# Recognition of a helix-hairpin-helix protein by a nanobody

The target, a helix-hairpin-helix domain-containing protein from Actinomycetota: MKKPKKSNQDLDISQAELDRYESLDREWREYGISAPARRALVDAKLYKVSDLRKISQSDLEDLHGMGKSAVARLKVLMNAKKIKFLP

The starting nanobody, numbered sequentially rather than by an antibody scheme: QVQLQESGGGLVQPGGSLRLSCAASGSISSTYDVGWYRQAPGKQRELVAAIFSNGKTIYADSVKGRFTISRDNAKNTVYLQMNSLKPEDTAVYYCTAIPRDSDPEYWGQGTQVTVSS

In silico complex, binder last:
């Protein structure tokens, strides 16, 4: 019998990485953006609503962990602050 | 399907106040994000305020300090209290559940707010 492997844990996040995300994602946490979506934003170097002008809508939607409800909330935040995606 | 009905618009003098209501036909007040939007003639529809399901609120810069969004779960209603109204606030005001704000079938007729002498 083969030994079990934890291949489904390929995306394990160490405590040091979790602490790093928490140090960078405060604005997203305040708006209730889900943890997978916050990690996607931080990995794309997007830390606040004004940073969303640096990415297109299609590229944002394609980020791993970015769900439809997170995108919808981000678009509301952008509308409130008059921020537009890259074309 | 949940429908939202706007009310409370009217004619008001500059400096006046109005309270808009966004009443739901289903239970959405604690489950959905709700946004108030407005559209003035010749302009695109813009967000005015939103209240998220976690209770967090966001406001357009042009209305911060003057407008307050709130939710009454018992009445299944979201309110927009508008104080210190200016002629620039003249528009048709709409409420909708997010993400339905991108689907034109979910936009109602809105409620007209007119601020003039």
């Amino acid at each position: 019998m083969k030994k079990p492997k934890k291949s489904n844990q390929d995306l394990d996040i160490s405590q040091a990485e979790l602490d790093r995300y928490e140090s960078l994602d405060r604005e997203w946490r305040e708006y209730g953006i889900s943890a997978p979506a916050r990690r996607a934003l931080v990995d794309a170097k997007l830390y606040k609503v004004s940073d969303l002008r640096k990415i297109s809508q299609s590229d944002l939607e394609d980020l791993h962990g970015m769900g439809k409800s997170a995108v919808a909330r981000l678009k509301v935040l952008m509308n409130a602050k008059k921020i537009k995606f890259l074309p | 399907q949940v429908q939202l009905q706007e009310s409370g618009g009217g004619l008001v003098q500059p400096g006046g106040s109005l309270r808009l209501s966004c009443a739901a036909s289903g239970s959405i007040s604690s489950t959905y994000d709700v946004g108030w939007y407005r559209q003035a003639p010749g302009k695109q529809r813009e967000l005015v305020a939103a209240i998220f399901s976690n209770g967090k609120t966001i406001y357009a810069d042009s209305v911060k300090g003057r407008f307050t969004i709130s939710r009454d779960n018992a009445k299944n209603t979201v309110y927009l209290q508008m104080n210190s109204l200016k002629p620039e606030d003249t528009a048709v005001y709409y409420c909708t559940a997010i993400p339905r704000d991108s689907d034109p079938e979910y936009w109602g007729q809105g409620t007209q707010v007119t601020v003039s002498s």

The site was a mostly helical face of the target, where Y31, A72, V76, L77 and A80 offered a nonpolar patch among the basic K68, R73, K81 and K82. The binder met the patch with framework L47, with F52 and I58 of CDR2, and with I98 and P99 of CDR3. Its D33 and E46 formed salt bridges with target R73 and K82, respectively. Nothing was measured in a laboratory; every structure and every outcome was computed.

Mutant 1. The edits were F52Y, Y59R, P99R and D101L. Binder F52 had rested on target Y31, R73, V76 and L77, and P99 on A72, while Y59 and D101 only grazed the target. The edits yielded a binder predicted to grip far less firmly than the starting design. It had no reliable placement. A hydroxyl in the nonpolar patch, or added arginines near a basic surface, may have been responsible.

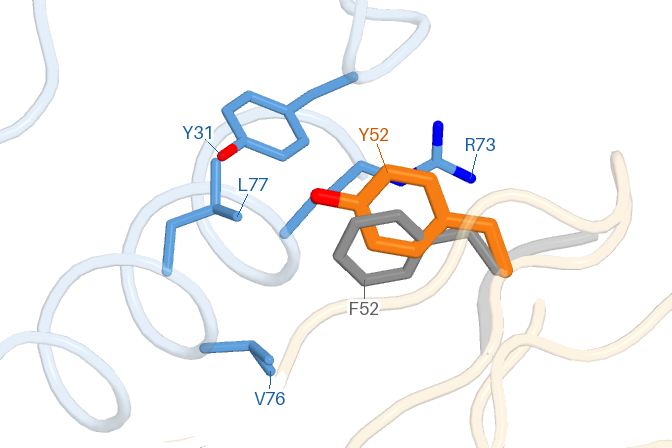
F52Y laid onto the earlier pose beside target Y31, R73, V76 and L77, with the old side chain gray, the new one orange and the target blue. Dashes in these pictures mark polar contacts in a single prediction; the text goes by what most predictions agree on, which may be fewer bonds.

Mutant 2. A50Y and N54T replaced residues that had brushed target V76 and the stretch around E30, respectively. The computed verdict was essentially unchanged binding, and the starting design was retained. Y50 lay against V76 and T54 hydrogen-bonded to the E30 backbone, but binder F52 left R73 and V76, and the E46 salt bridge disappeared. Gains and losses probably cancelled.

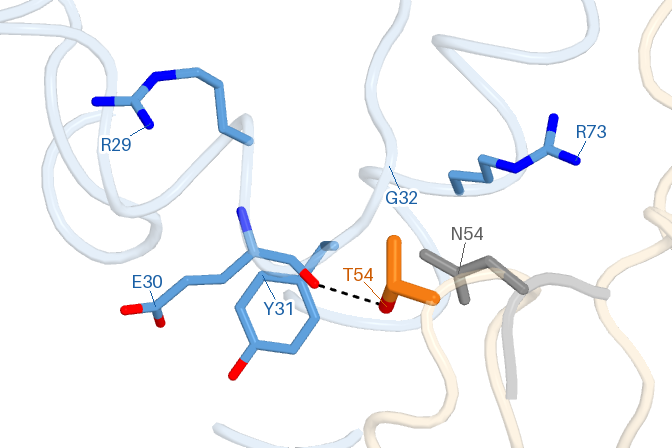
N54T near target E30, Y31, G32 and R73.

Mutant 3. F52I removed the ring from the nonpolar patch, and R100Q altered a CDR3 residue with no lasting contact. For predicted binding the pair was beneficial, and it became the best design so far. I52 reached only target Y31 and R73, Q100 remained free, and binder K56 gained a salt bridge with target E30. That bridge, or less positive charge near a basic face, may have outweighed the lost packing.

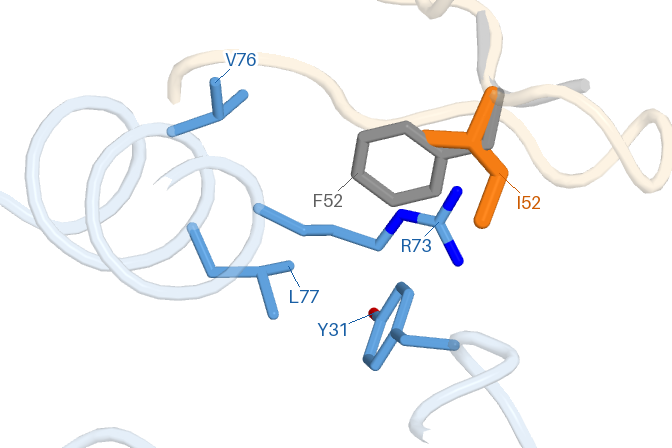
F52I beside target Y31, R73, V76 and L77.

Mutant 4. D33K and S53Y changed two binder residues that had held target R73, one by a salt bridge and the other by a hydrogen bond. Modelled affinity fell sharply relative to the best design so far. No dependable pose emerged. Lysine would be expected to repel the arginine that aspartate had attracted, and tyrosine may have crowded it.

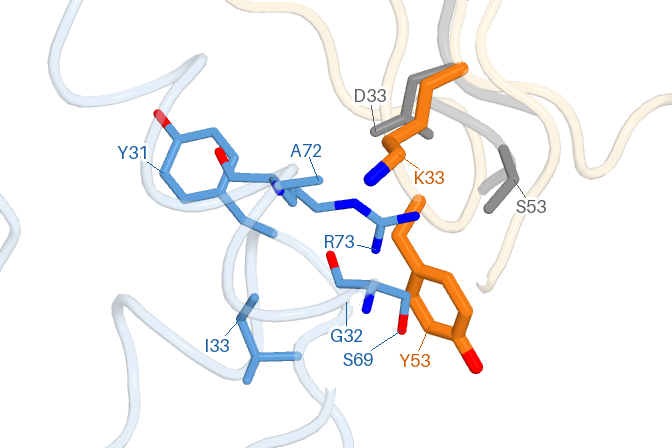
S53Y and D33K laid onto the earlier pose near target Y31, S69, A72 and R73.

Mutant 5. The edits were I52P, I98L, P99L and D103L. I52 had contacted target Y31 and R73, I98 had leaned on V76, P99 had skimmed A72, and D103 had no regular partner. The variant showed greatly reduced predicted binding. P52 kept only R73, and none of the leucines settled on the target. Nonpolar coverage thus shrank in both CDR2 and CDR3, a likely cause.

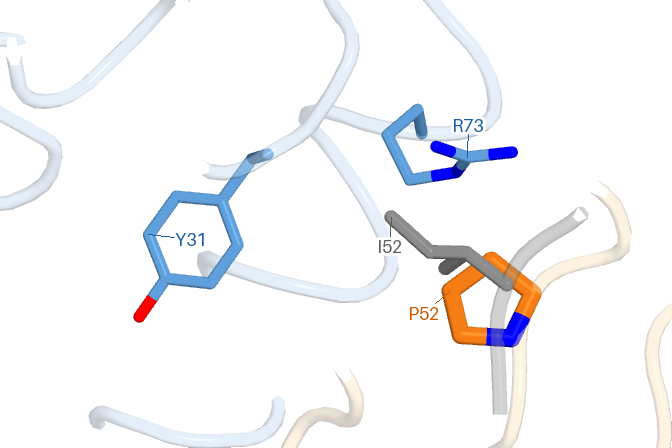
I52P beside target Y31 and R73.

Mutant 6. This combined I52F, T57E, I58V and I98F. I52 had touched target Y31 and R73, T57 had grazed Y31, I58 had lain on Y31 and L77, and I98 on V76. Engineered into the best design so far, the edits tightened modelled binding, and all were carried forward. F52 regained V76 and L77, V58 and F98 kept their predecessors' partners, and E57 made no steady contact. Fuller coverage of the patch plausibly offset the loss of the salt bridge from binder K56, although no edit was tested alone.

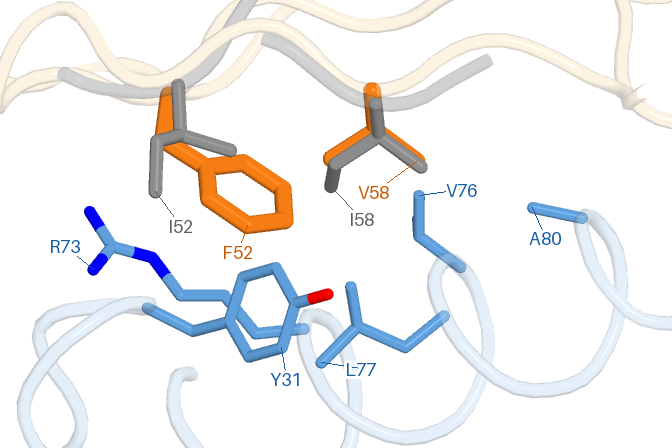
I52F and I58V among target Y31, R73, V76, L77 and A80.

Mutant 7. The edits were D33N, P99L, D103Y and P104I. D33 had paired with target R73, P99 had covered K68 and A72, D103 had a backbone hydrogen bond with K68, and P104 had brushed K68. They yielded a binder expected to grip far less firmly, and its position on the target was uncertain. Asparagine resembles aspartate but lacks its charge, so loss of the salt bridge was one suspect and the remodelled CDR3 another.

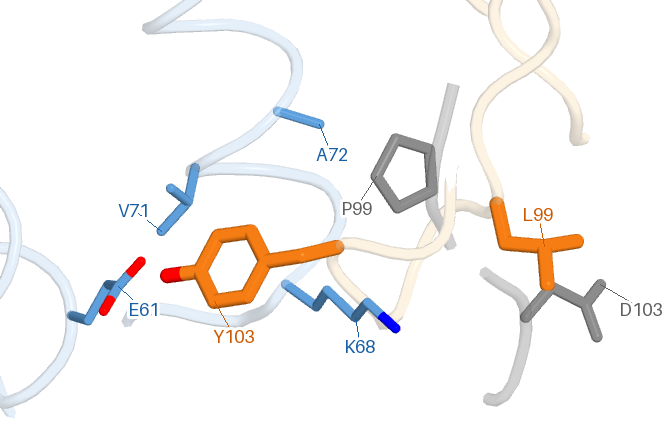
D103Y and P99L laid onto the earlier pose near target E61, K68, V71 and A72.

Mutant 8. D33S and F52P replaced the acidic partner of target R73 and the ring on the patch, while Q100F and D101T changed residues lightly touching target K68 and S69. The computed verdict was much reduced binding. The model could not place this binder with confidence, probably because a charge pair and a broad nonpolar contact were removed together.

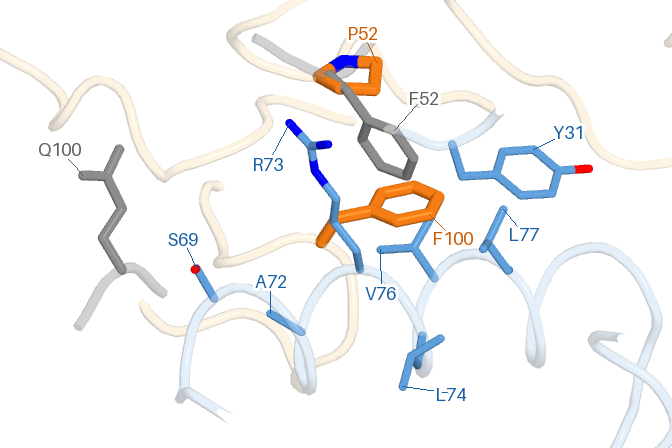
F52P and Q100F laid onto the earlier pose near target Y31, S69, R73, V76 and L77.

Mutant 9. P99N and P104A removed the CDR3 prolines, of which P99 had lain against target K68 and A72 and P104 had just reached K68. For predicted binding this was beneficial, and the mutant became the best design so far. Neither new residue held the target. Instead, binder F98 moved from V76 to S69 and A72, and Q100 settled against R73. Proline restricts the backbone, so these replacements may have let the loop seat differently.

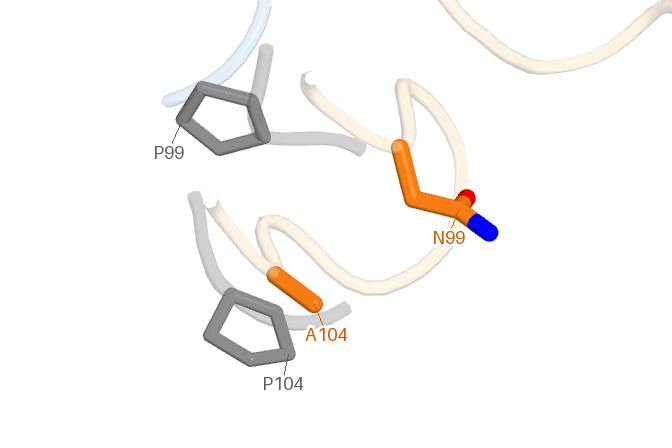
P99N and P104A, with the old binder laid onto the new pose and no target residue near enough to draw.

Mutant 10. K56R and F98W altered a lysine resting on target Y31 and the ring covering S69 and A72. Modelled affinity dropped steeply relative to the best design so far. R56 kept Y31 and added a hydrogen bond to the E30 backbone, but W98 retained only A72, and binder Q100 left R73. The larger indole may have unseated CDR3, although the arginine could also have contributed.

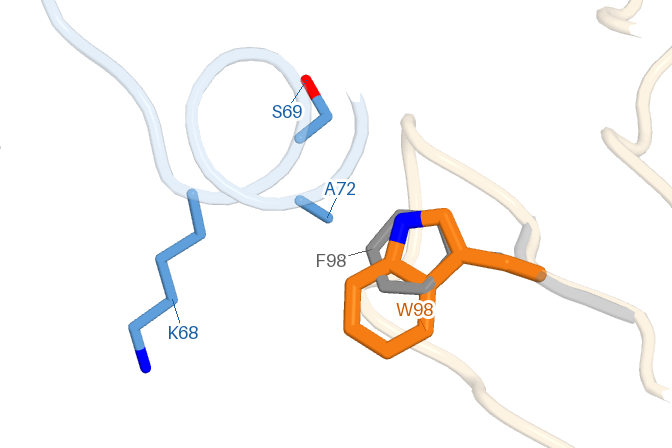
F98W beside target K68, S69 and A72.

Mutant 11. V58S and Y59V changed adjacent residues, the first lying on target L77 and the second at the edge of A80. The variant showed far weaker predicted binding. No trustworthy pose was found. Serine would cover a leucine poorly, and losing the ring at position 59 might have disturbed the binder's own packing.

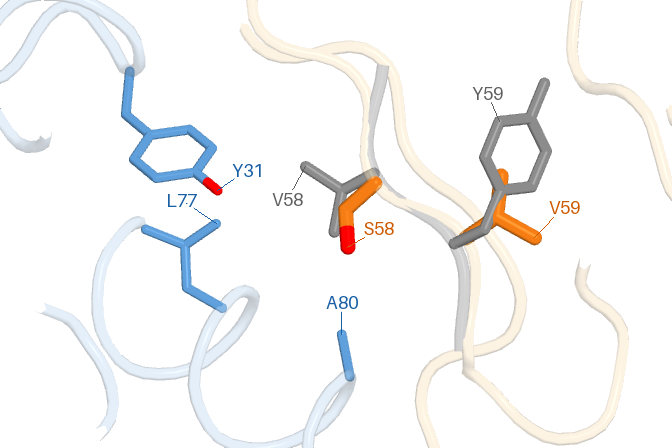
V58S and Y59V laid onto the earlier pose near target Y31, L77 and A80.

Mutant 12. V58I and F98D replaced the binder's contacts with target L77 and with S69 and A72, respectively. Engineered into the best design so far, they loosened modelled binding severely. The pose was unresolved. Because I58 had served in earlier designs, the likelier cause was a small charged group replacing the ring against A72.

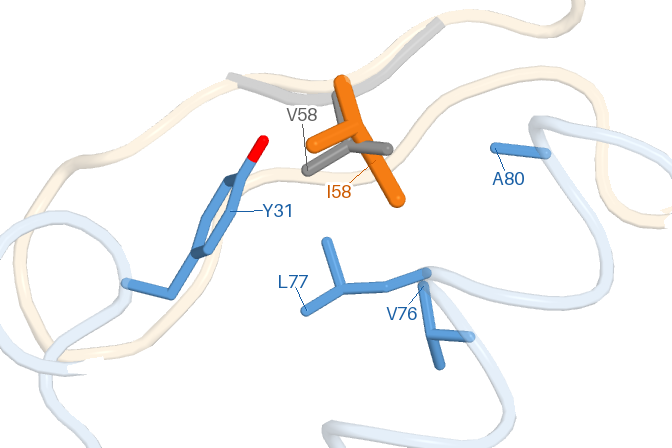
V58I laid onto the earlier pose near target Y31, V76, L77 and A80.

Mutant 13. The edits were F52D and N54G. F52 had spanned target Y31, R73, V76 and L77, and N54 had hydrogen-bonded to the E30 backbone. They yielded a binder predicted to hold far less firmly, with no reliable placement. Even with R73 nearby, burying a carboxylate against V76 and L77 would probably be costly, and glycine had no side chain to reach E30.

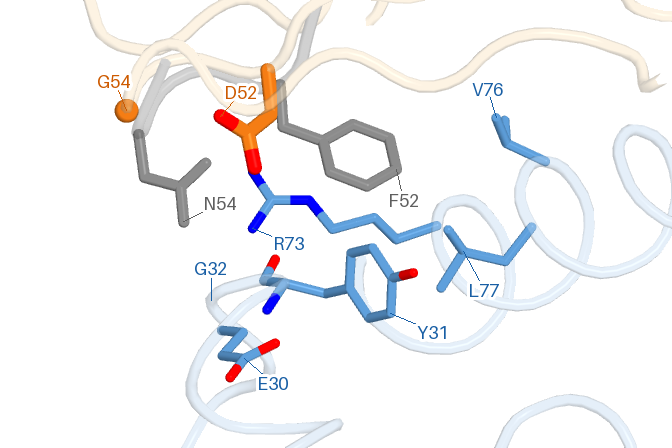
F52D and N54G laid onto the earlier pose near target E30, Y31, R73, V76 and L77.

Mutant 14. D33P, F52L, S53Q and Q100L each changed a residue touching target R73, with F52 also covering the patch. The computed verdict was a large loss of binding. The binder's position could not be established. The whole setting of R73 had been altered, including its salt bridge, so no single edit could be blamed.

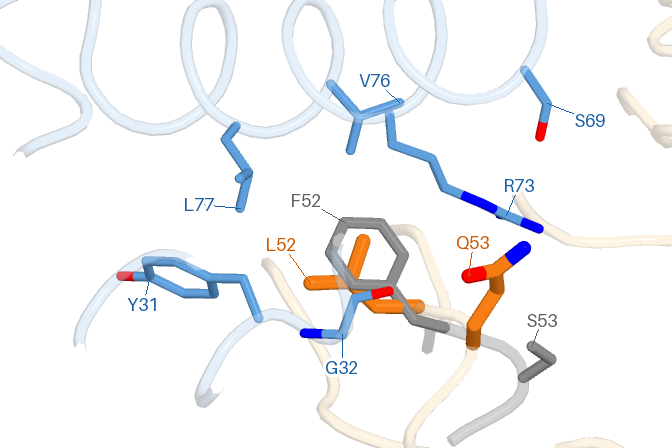
F52L and S53Q near target Y31, R73, V76 and L77.

Mutant 15. Y59F removed a hydroxyl from a residue skimming target A80, and D103Y replaced an acid lying against target K68. For predicted binding the pair was inconsequential, and it was not kept. Both new residues made the same contacts as the old. Neither that hydroxyl nor that charge appeared essential, which also made D103Y an unlikely sole cause of the loss in mutant 7.

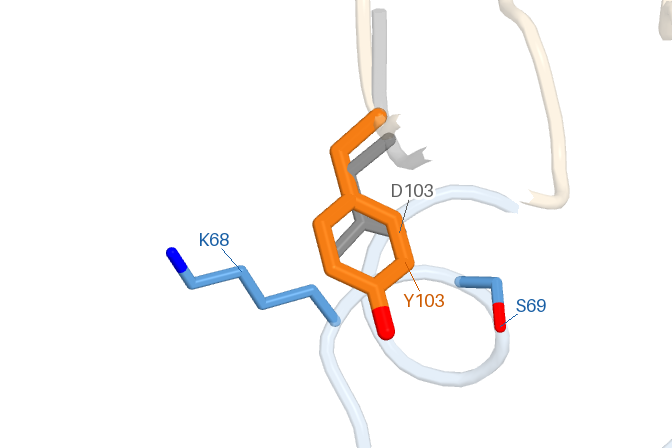
D103Y beside target K68 and S69.

Mutant 16. S53Q and Q100T changed residues that had met target R73 through a hydrogen bond and through packing, respectively. Modelled affinity roughly matched that of the best design so far, which stayed in place. Q53 only grazed R73, T100 shifted to S69, and binder K64 no longer sat near the like-charged target K81. The original contacts seemed dispensable with D33 present, though reduced repulsion may have compensated.

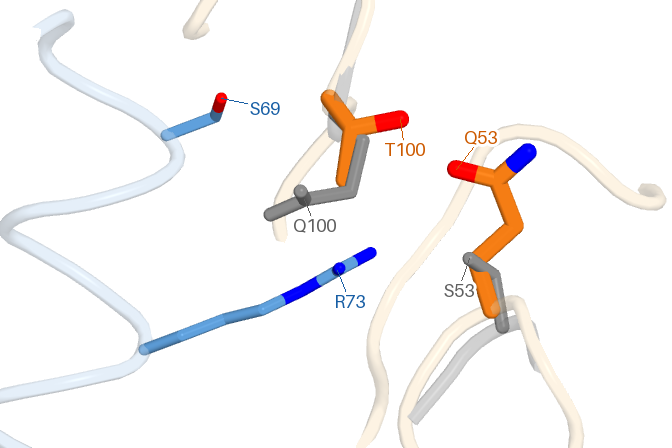
Q100T and S53Q beside target S69 and R73.

Mutant 17. The edits were F52Y, S53T, E57I and Q100G. F52 had covered the patch, S53 and Q100 had contacted target R73, and E57 had no steady partner. The variant showed greatly reduced predicted binding and lacked a credible pose. As in mutant 1, the tyrosine hydroxyl may have suited the patch poorly, but other edits accompanied it both times.

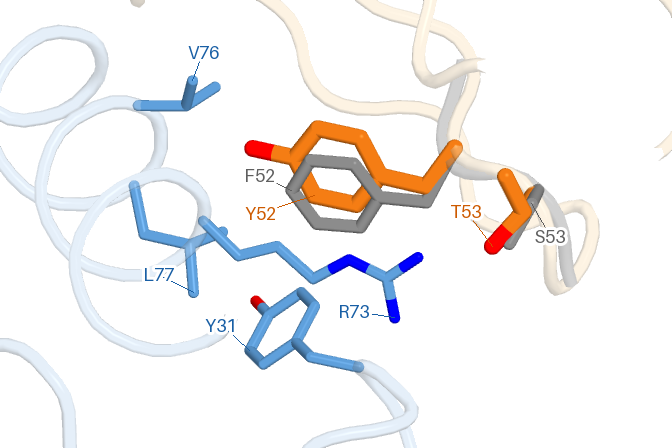
F52Y and S53T laid onto the earlier pose near target Y31, R73, V76 and L77.

The best design overall was mutant 9, which differed from the start by T57E, I58V, I98F, P99N, R100Q and P104A. It had a confidently modelled interface and was predicted to bind far better than the starting nanobody.

Its sequence: QVQLQESGGGLVQPGGSLRLSCAASGSISSTYDVGWYRQAPGKQRELVAAIFSNGKEVYADSVKGRFTISRDNAKNTVYLQMNSLKPEDTAVYYCTAFNQDSDAEYWGQGTQVTVSS

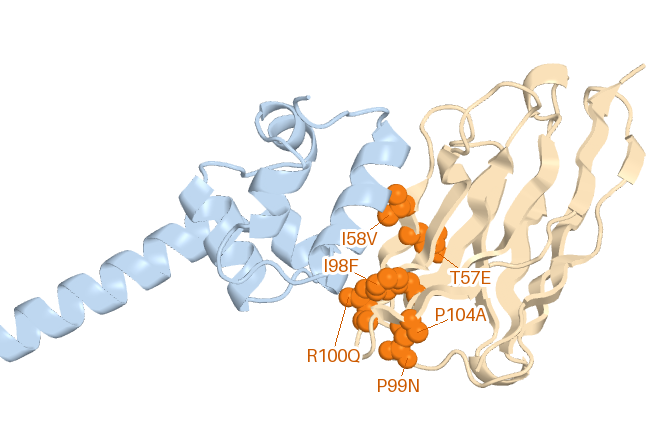
The final complex, with the target pale blue, the binder pale orange and side chains differing from the start as orange spheres.

The predictions favored a binder that covered the target's nonpolar patch and paired an acid with target R73. The patch was carried by binder L47, F52 and a branched aliphatic residue at 58, with isoleucine also workable at 52. Every mutant lacking D33 fared far worse, although each had other edits. In CDR3, the favored arrangement was phenylalanine at 98 against target S69 and A72, a neutral polar residue at 100, and N99 and A104 in place of prolines. Binder E46 supplied a further salt bridge, to target K82, while positions 53, 54 and 103 tolerated some change.

With the caution that edits always came in groups, the predictions argued against tyrosine, aspartate or proline at 52, serine at 58, and tryptophan or aspartate at 98. They also discouraged adding positive charge opposite this basic face.